Nanobody substitutions against PqqD from Chthoniobacterales

A lone tyrosine is the only aromatic residue in this site on the pyrroloquinoline quinone biosynthesis peptide chaperone PqqD. The rest is mostly helical surface that mixes aliphatic and acidic side chains, alongside a short polar loop.

Target sequence: MPNTEINPQSRPALAPKVRLQTDQVTGKTVLLYPEGLLQLNSTAQAVVSRCDGKISVDDILCSLGEEYEVGVETLRSDVSEIFSELHQRRLLVFNL

Starting nanobody, 116 residues: QVQLVESGGGLVQPGGRLRLSCAASGFTGPIFEFQWYRQSPGTERELVAAIALLLGFTDYGDSVKGRFTISRDNAKTTVYLEMNSLKPEDTATYYCSAWGIFEPYWGRGTQVTVSS

Structure prediction before any mutation:
């Protein structure tokens, strides 16, 4: 939703029946859901692996910033775009 | 639309060096990641190297780690693969891939042949 800001205190989680899965042979990571799958690049995998419904958007940004030594403000718009795209595809929900 | 153009392939002797380039154009949004893959006839396409632009990290396939280096220009529109200590086993078509959020785009490939 392009005119709706993502609440930085909301807690992103995979939508019901969506699973993150890594192929043990190829190392490729996908989101699996009843209608198909979505392959993730390394960036999306890092973001999605933190979407456990227990930590907030701001916590996720801080966690990424600490692990990869990147400023939170550098990450905010691009990570928010990843969240929005997943939400539009019904693969991610935001808990309050 | 989106185009990826690889260059820099060729014939080189074992122990030699090559630098591959991949120029990306036609993107309307940010590029999140570049990857290099390679494929020999009769084999599956193998990940060689990745550079995640947002998070600023690189990753390499086990067979090339320590010999190959992925890098990019400051504008984040060209990616490079520096290949050192080349072996006959590195002979393959090398493909560049660029990722928007979730959609990879592929180049046409460039041939690298390592022959004694």
């Amino acid at each position: 939703m392009p005119n709706t800001e993502i609440n930085p205190q909301s807690r992103p989680a995979l939508a019901p029946k969506v699973r993150l899965q890594t192929d043990q042979v190829t190392g490729k990571t996908v989101l699996l859901y009843p209608e198909g799958l979505l392959q993730l690049n390394s960036t999306a995998q890092a973001v999605v692996s933190r979407c456990d419904g227990k930590i907030s958007v701001d916590d996720i940004l801080c966690s990424l910033g600490e692990e990869y030594e990147v400023g939170v403000e550098t990450l905010r718009s691009d990570v928010s775009e990843i969240f929005s795209e997943l939400h539009q595809r019904r693969l991610l929900v935001f808990n309050l | 639309q989106v185009q990826l153009v690889e260059s820099g392939g060729g014939l080189v002797q074992p122990g030699g060096r090559l630098r591959l380039s991949c120029a990306a154009s036609g993107f309307t949004g940010p590029i999140f990641e570049f990857q290099w893959y390679r494929q020999s006839p009769g084999t599956e396409r193998e990940l060689v190297a990745a550079i995640a632009l947002l998070l600023g990290f690189t990753d390499y396939g086990d067979s090339v780690k320590g010999r190959f280096t992925i890098s990019r220009d400051n504008a984040k529109t060209t990616v490079y693969l520096e290949m050192n200590s080349l072996k006959p086993e590195d002979t393959a078509t090398y493909y560049c891939s660029a990722w928007g959020i979730f959609e990879p785009y592929w180049g046409r490939g460039t041939q690298v042949t390592v022959s004694s």

All structures and binding outcomes here came from computation, and none was measured. Numbering is sequential along each chain, not an antibody scheme. Every substitution was in the binder, and each variant was built on and compared with the running best.

1. The first variant combined E33L in CDR1 with A52P, L54Q and L55R in CDR2. E33 had hydrogen-bonded to target S42 and T43, A52 grazed T43, and the leucines covered T43, Y68, L75 and D78. The set seemed to hurt predicted binding badly, and no reliable pose emerged. Losing hydrogen bonds and hydrophobic cover together was a plausible cause.

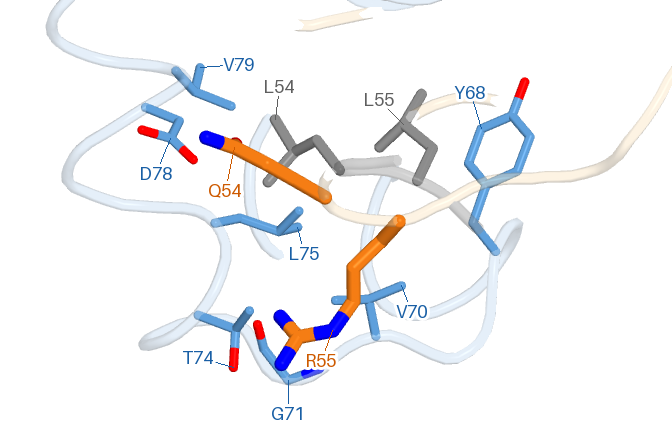
L55R and L54Q overlaid on the earlier pose near target Y68, L75 and D78, with old side chains gray, new ones orange and target residues blue. The close-ups each come from a single predicted structure, whose polar contacts are dashed; some don't hold up in repeat predictions, and the text doesn't count them.

2. Next came A52M, L54F, L55V and F102V. The CDR2 residues had lain around target T43, while F102 in CDR3 touched L38, L40, E85 and L86. Placed in the running best, these shifted predicted binding very unfavorably. M52 reached target Y68, but V55 touched only V70, and V102 only L38. The smaller valines probably left hydrophobic surface uncovered, though neither was tested alone.

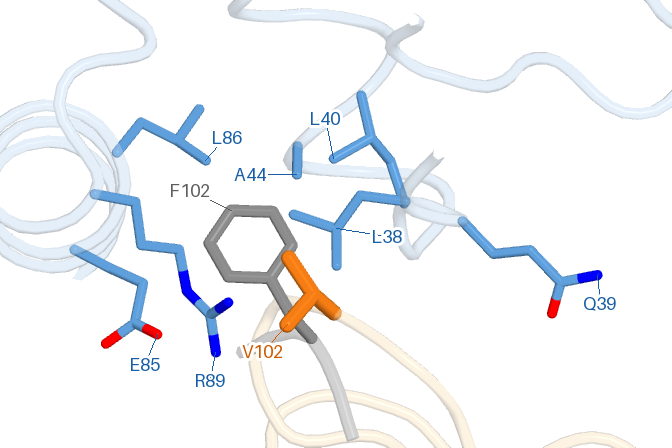
F102V beside target L38, L40, E85 and L86.

3. A52I and L55I changed residues that had, respectively, grazed target T43 and touched T43 and Y68. With this pair, the binder was predicted to bind better, and both were carried forward. The pose shifted: I52 met target Y68, I55 spanned Y68, V70, T74 and L75, and binder I101 gained a backbone hydrogen bond with N41. Fuller coverage of the tyrosine's nonpolar surroundings likely helped.

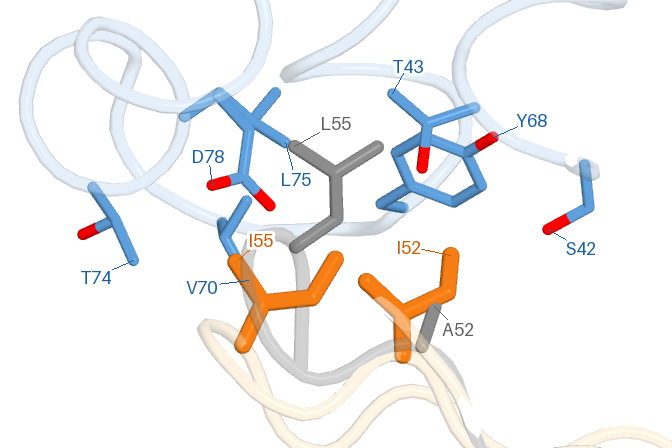
L55I and A52I near target Y68, V70 and L75, with the old binder overlaid on the new pose.

4. I52D replaced the isoleucine resting against target Y68. Predicted binding was severely impaired. D52 hydrogen-bonded to target T43 but left the tyrosine, and binder I55 lost L75. One hydrogen bond apparently could not pay for placing a carboxylate in a hydrophobic cluster.

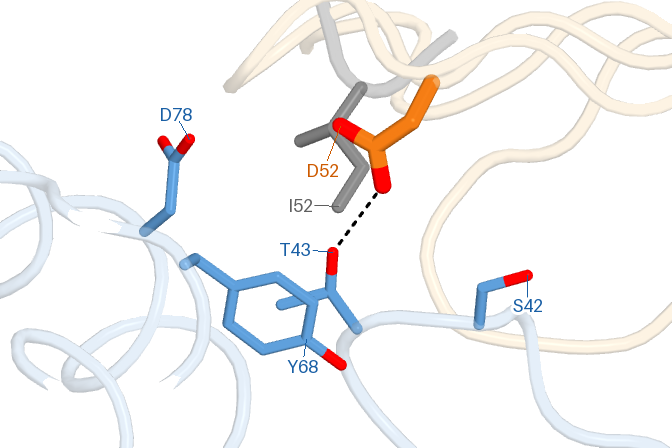
I52D near target T43 and Y68.

5. I101F and F102W enlarged the CDR3 tip. I101 had touched target E81, I82 and E85, and F102 lay among L38, L40, E85, L86 and R89. The pair seemed very damaging to predicted binding. The complex could not be modelled with confidence, so crowding by the larger rings remained a guess.

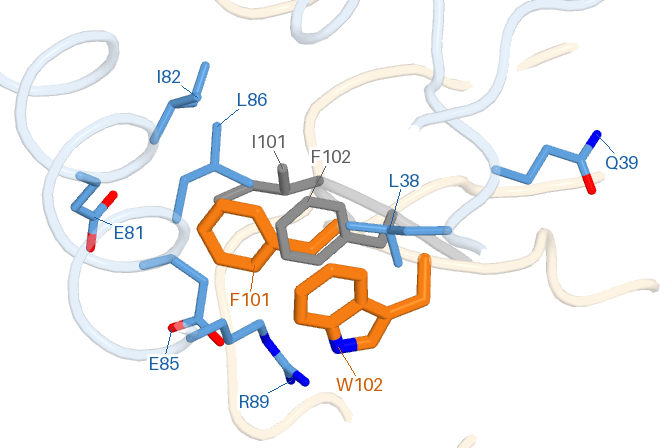
F102W and I101F near target L38, I82, E85 and L86.

6. P30K changed a CDR1 proline that only brushed target E81. In the running best, it shifted predicted binding favorably and was kept. K30 formed salt bridges with target D78 and E81. These acids sit about a helical turn apart, so one flexible cation could reach both, which probably explained the gain.

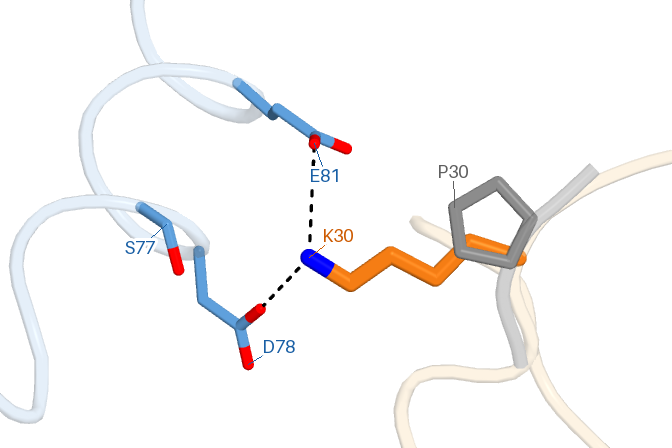
P30K beside target S77, D78 and E81.

7. F57Y and W99D altered the rings lying against target Y68 and the Q39, L40 and N41 loop, respectively. Here the binder ended up with far worse predicted binding and no dependable pose. Trading a broad indole for a small anion was the likelier culprit, but the substitutions were not separated.

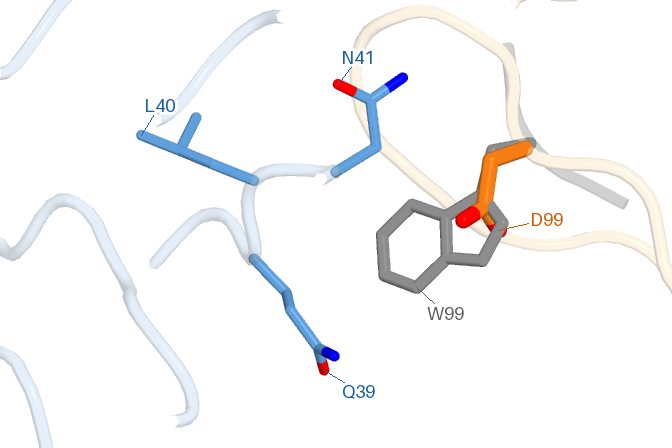
W99D beside target Q39, L40 and N41.

8. This variant carried E33R, L54D, F57M and G100P. E33 had hydrogen-bonded to target S42, L54 touched D78, F57 touched Y68, and the G100 backbone bonded to N41. Predicted binding was heavily impaired, and the pose was uncertain. The charge reversal at 33, an acid facing target D78 and proline's backbone constraints were all possible causes.

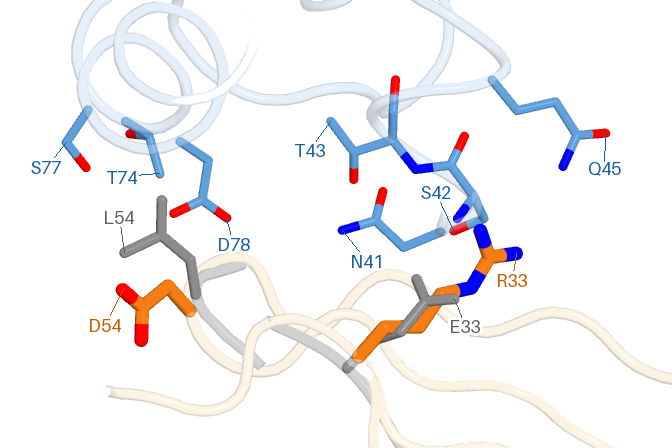
E33R and L54D overlaid on the earlier pose near target S42 and D78.

9. K30R and L54S replaced the lysine bridging target D78 and E81 and the leucine against D78. Together they seemed not to matter for predicted binding, so the running best stood. R30 kept the salt bridges, and S54 hydrogen-bonded to D78. Either cation apparently suited the acidic patch.

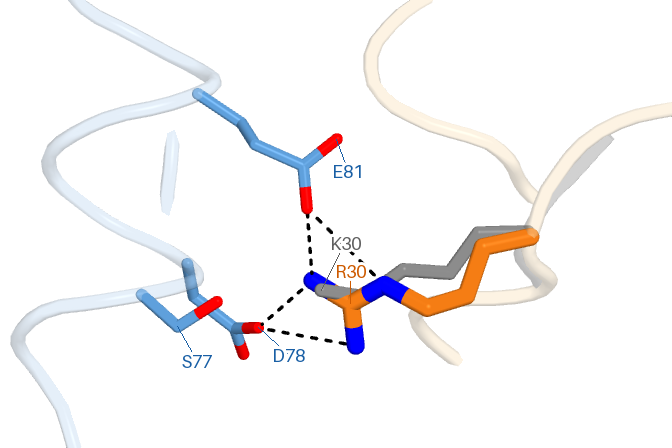
K30R beside target S77, D78 and E81.

10. L54S returned with F57R, G100L and P104Q. The old residues had contacted target D78, Y68, N41 and Q39, respectively. Added to the running best, the four moved predicted binding favorably, and all were carried forward. S54 hydrogen-bonded to D78, R57 lay against Y68, L100 kept the backbone bond to N41, and Q104 only skimmed Q39. Binder K30 also gained a hydrogen bond to target S77, and F32 reached I82. Arginine can stack on an aromatic ring, but no substitution could be credited individually.

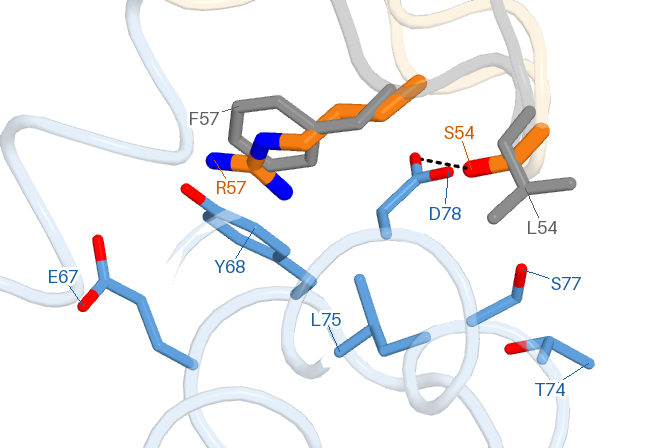
L54S and F57R near target Y68 and D78.

11. F32L, S54H, I55Y and R57M came next. F32 had covered target D78, E81 and I82, S54 bonded to D78, and I55 and R57 touched Y68. With these, the binder was predicted to bind far worse. H54 and Y55 both hydrogen-bonded to D78, but L32 left the helix and binder K30 lost S77 and E81. The new bonds apparently did not offset the disruption in CDR1.

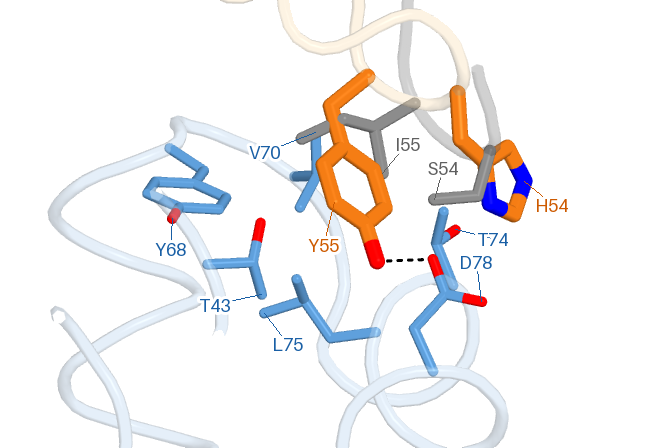
I55Y and S54H near target Y68, T74 and D78.

12. G29R, F32Y, F34M and R57Y were combined. G29 and F34 had no stable target contacts, F32 lay on the D78 helix, and R57 touched Y68. Predicted binding was preserved, and none was adopted. Y32 touched target D78 and hydrogen-bonded to E81, Y57 stayed on Y68, and R29 and M34 made no lasting contact. Similar coverage probably explained the similar result.

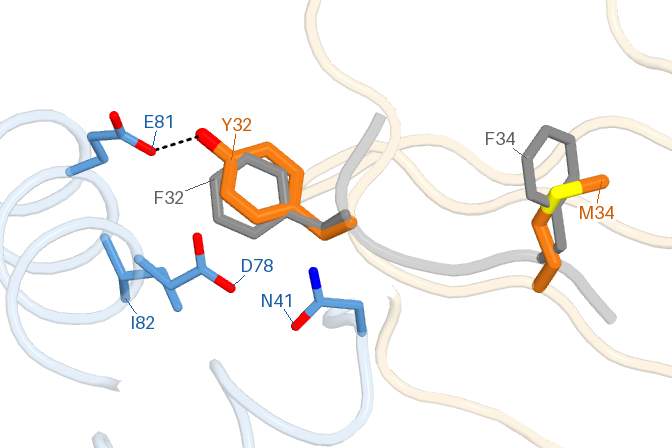
F32Y and F34M, with target D78, E81 and I82.

13. I52F put a ring in place of the isoleucine touching target Y68. It seemed to hurt predicted binding, though less than aspartate had. F52 met target S42 instead of the tyrosine, suggesting that this position needed the right shape as well as hydrophobicity.

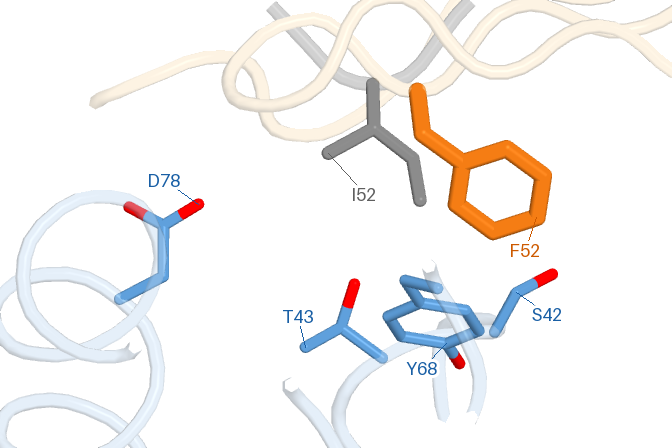
I52F near target S42 and Y68.

14. F32R, E33L, I55L and R57K changed residues contacting the target's D78 helix, S42 and the Y68 patch. In the running best, they shifted predicted binding sharply for the worse. No trustworthy pose was available to explain it, although leucine could not have kept the side-chain hydrogen bonding of E33.

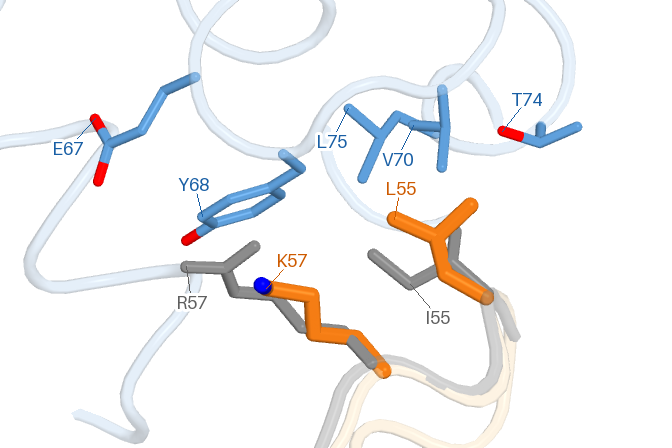
I55L and R57K overlaid on the earlier pose near target Y68 and V70.

15. F32M replaced the ring over target D78, E81 and I82. The binder was predicted to bind about as well as before, and F32 stayed. M32 still touched D78 and E81, so a long, flexible side chain could apparently stand in for the ring.

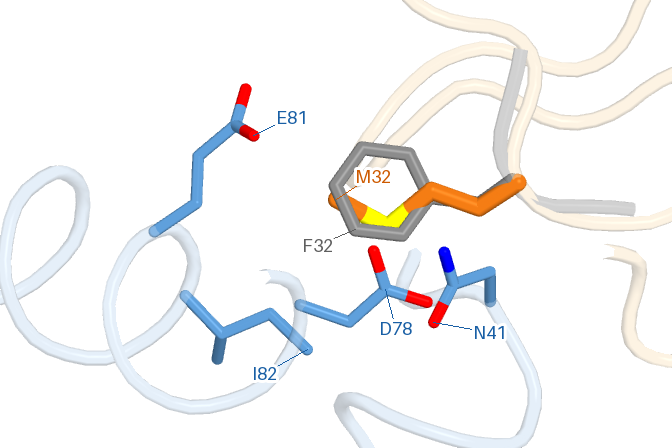
F32M near target D78, E81 and I82.

16. S54K replaced the serine hydrogen-bonded to target D78. Predicted binding was maintained, and S54 stayed. K54 lay against D78 and hydrogen-bonded to target S77, while binder K30 lost its own bond to S77. That exchange may have left no net gain.

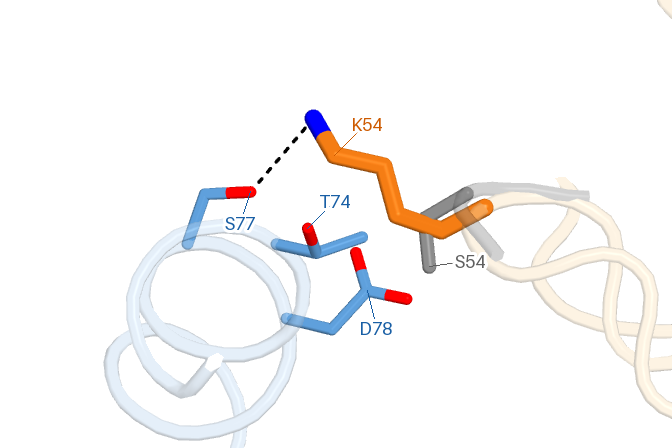
S54K near target T74, S77 and D78.

17. W99F shrank the ring lying along target Q39, L40 and N41. It seemed to make no difference to predicted binding and was not adopted. F99 touched the same residues, suggesting that a smaller aromatic face was enough.

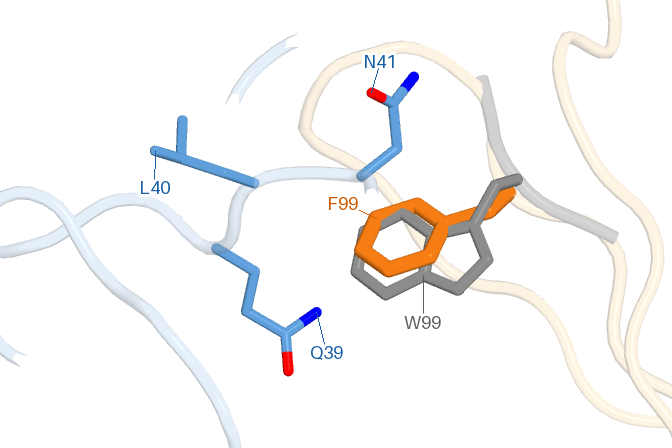
W99F beside target Q39, L40 and N41.

18. F32L was tested alone, again replacing the ring over target D78, E81 and I82. Placed in the running best, it shifted predicted binding unfavorably. L32 only grazed N41 and D78, and binder K30 lost S77 and its E81 salt bridge. Leucine presumably lacked the reach of phenylalanine or methionine.

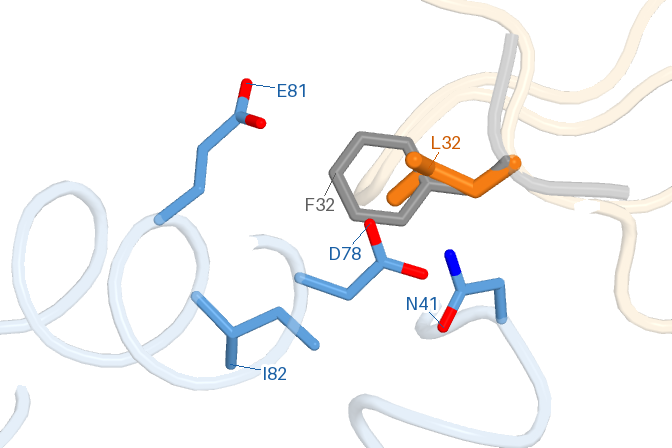
F32L near target N41, D78 and E81.

19. E33S and I101Y changed the glutamate bonded to target S42 and the isoleucine against E81, I82 and E85. With this pair, the binder ended up far worse in predicted binding. S33 made no stable contact. Y101 hydrogen-bonded to target D78 and E81, while binder F32 lost E81 and I82. Both the lost S42 bonds and competition between the rings may have contributed.

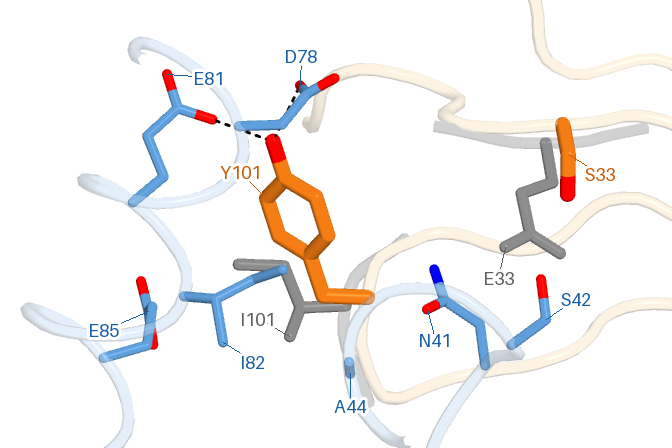
I101Y and E33S near target S42, D78, E81 and I82.

The overall best was variant 10, carrying P30K, A52I, L54S, L55I, F57R, G100L and P104Q. It was predicted to bind far better than the start, with a confidently modelled interface.

Final sequence: QVQLVESGGGLVQPGGRLRLSCAASGFTGKIFEFQWYRQSPGTERELVAAIILSIGRTDYGDSVKGRFTISRDNAKTTVYLEMNSLKPEDTATYYCSAWLIFEQYWGRGTQVTVSS

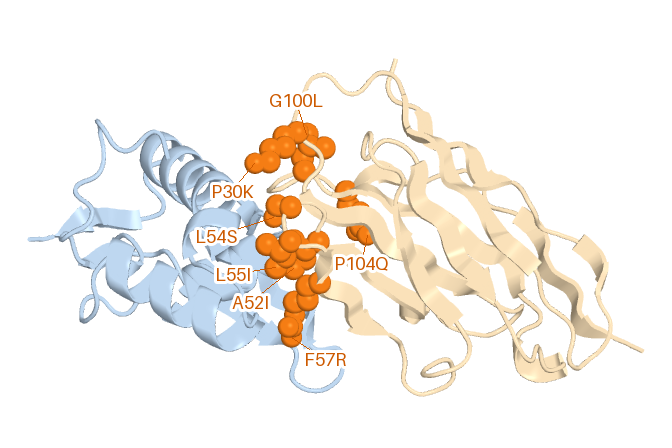
The final complex, with the target pale blue, the binder pale orange and side chains differing from the start as orange spheres.

For this target, the predictions favored a cation at binder position 30, facing target D78 and E81, with phenylalanine or methionine at 32 along the same helix. Around target Y68, they favored isoleucines at binder 52 and 55, with arginine or an aromatic at 57. Binder 54 accepted serine or lysine beside target D78. In CDR3, the favored design had an aromatic at 99, backbone hydrogen bonds from 100 and 101 to target N41, and I101 and F102 covering the target's surface from I82 to L38.

The predictions argued against aspartate or phenylalanine at binder 52 and leucine at 32. They also favored leaving binder E33, which bonded to target S42, and I101 and F102 alone. Every variant that altered those fared far worse, although always with other substitutions present.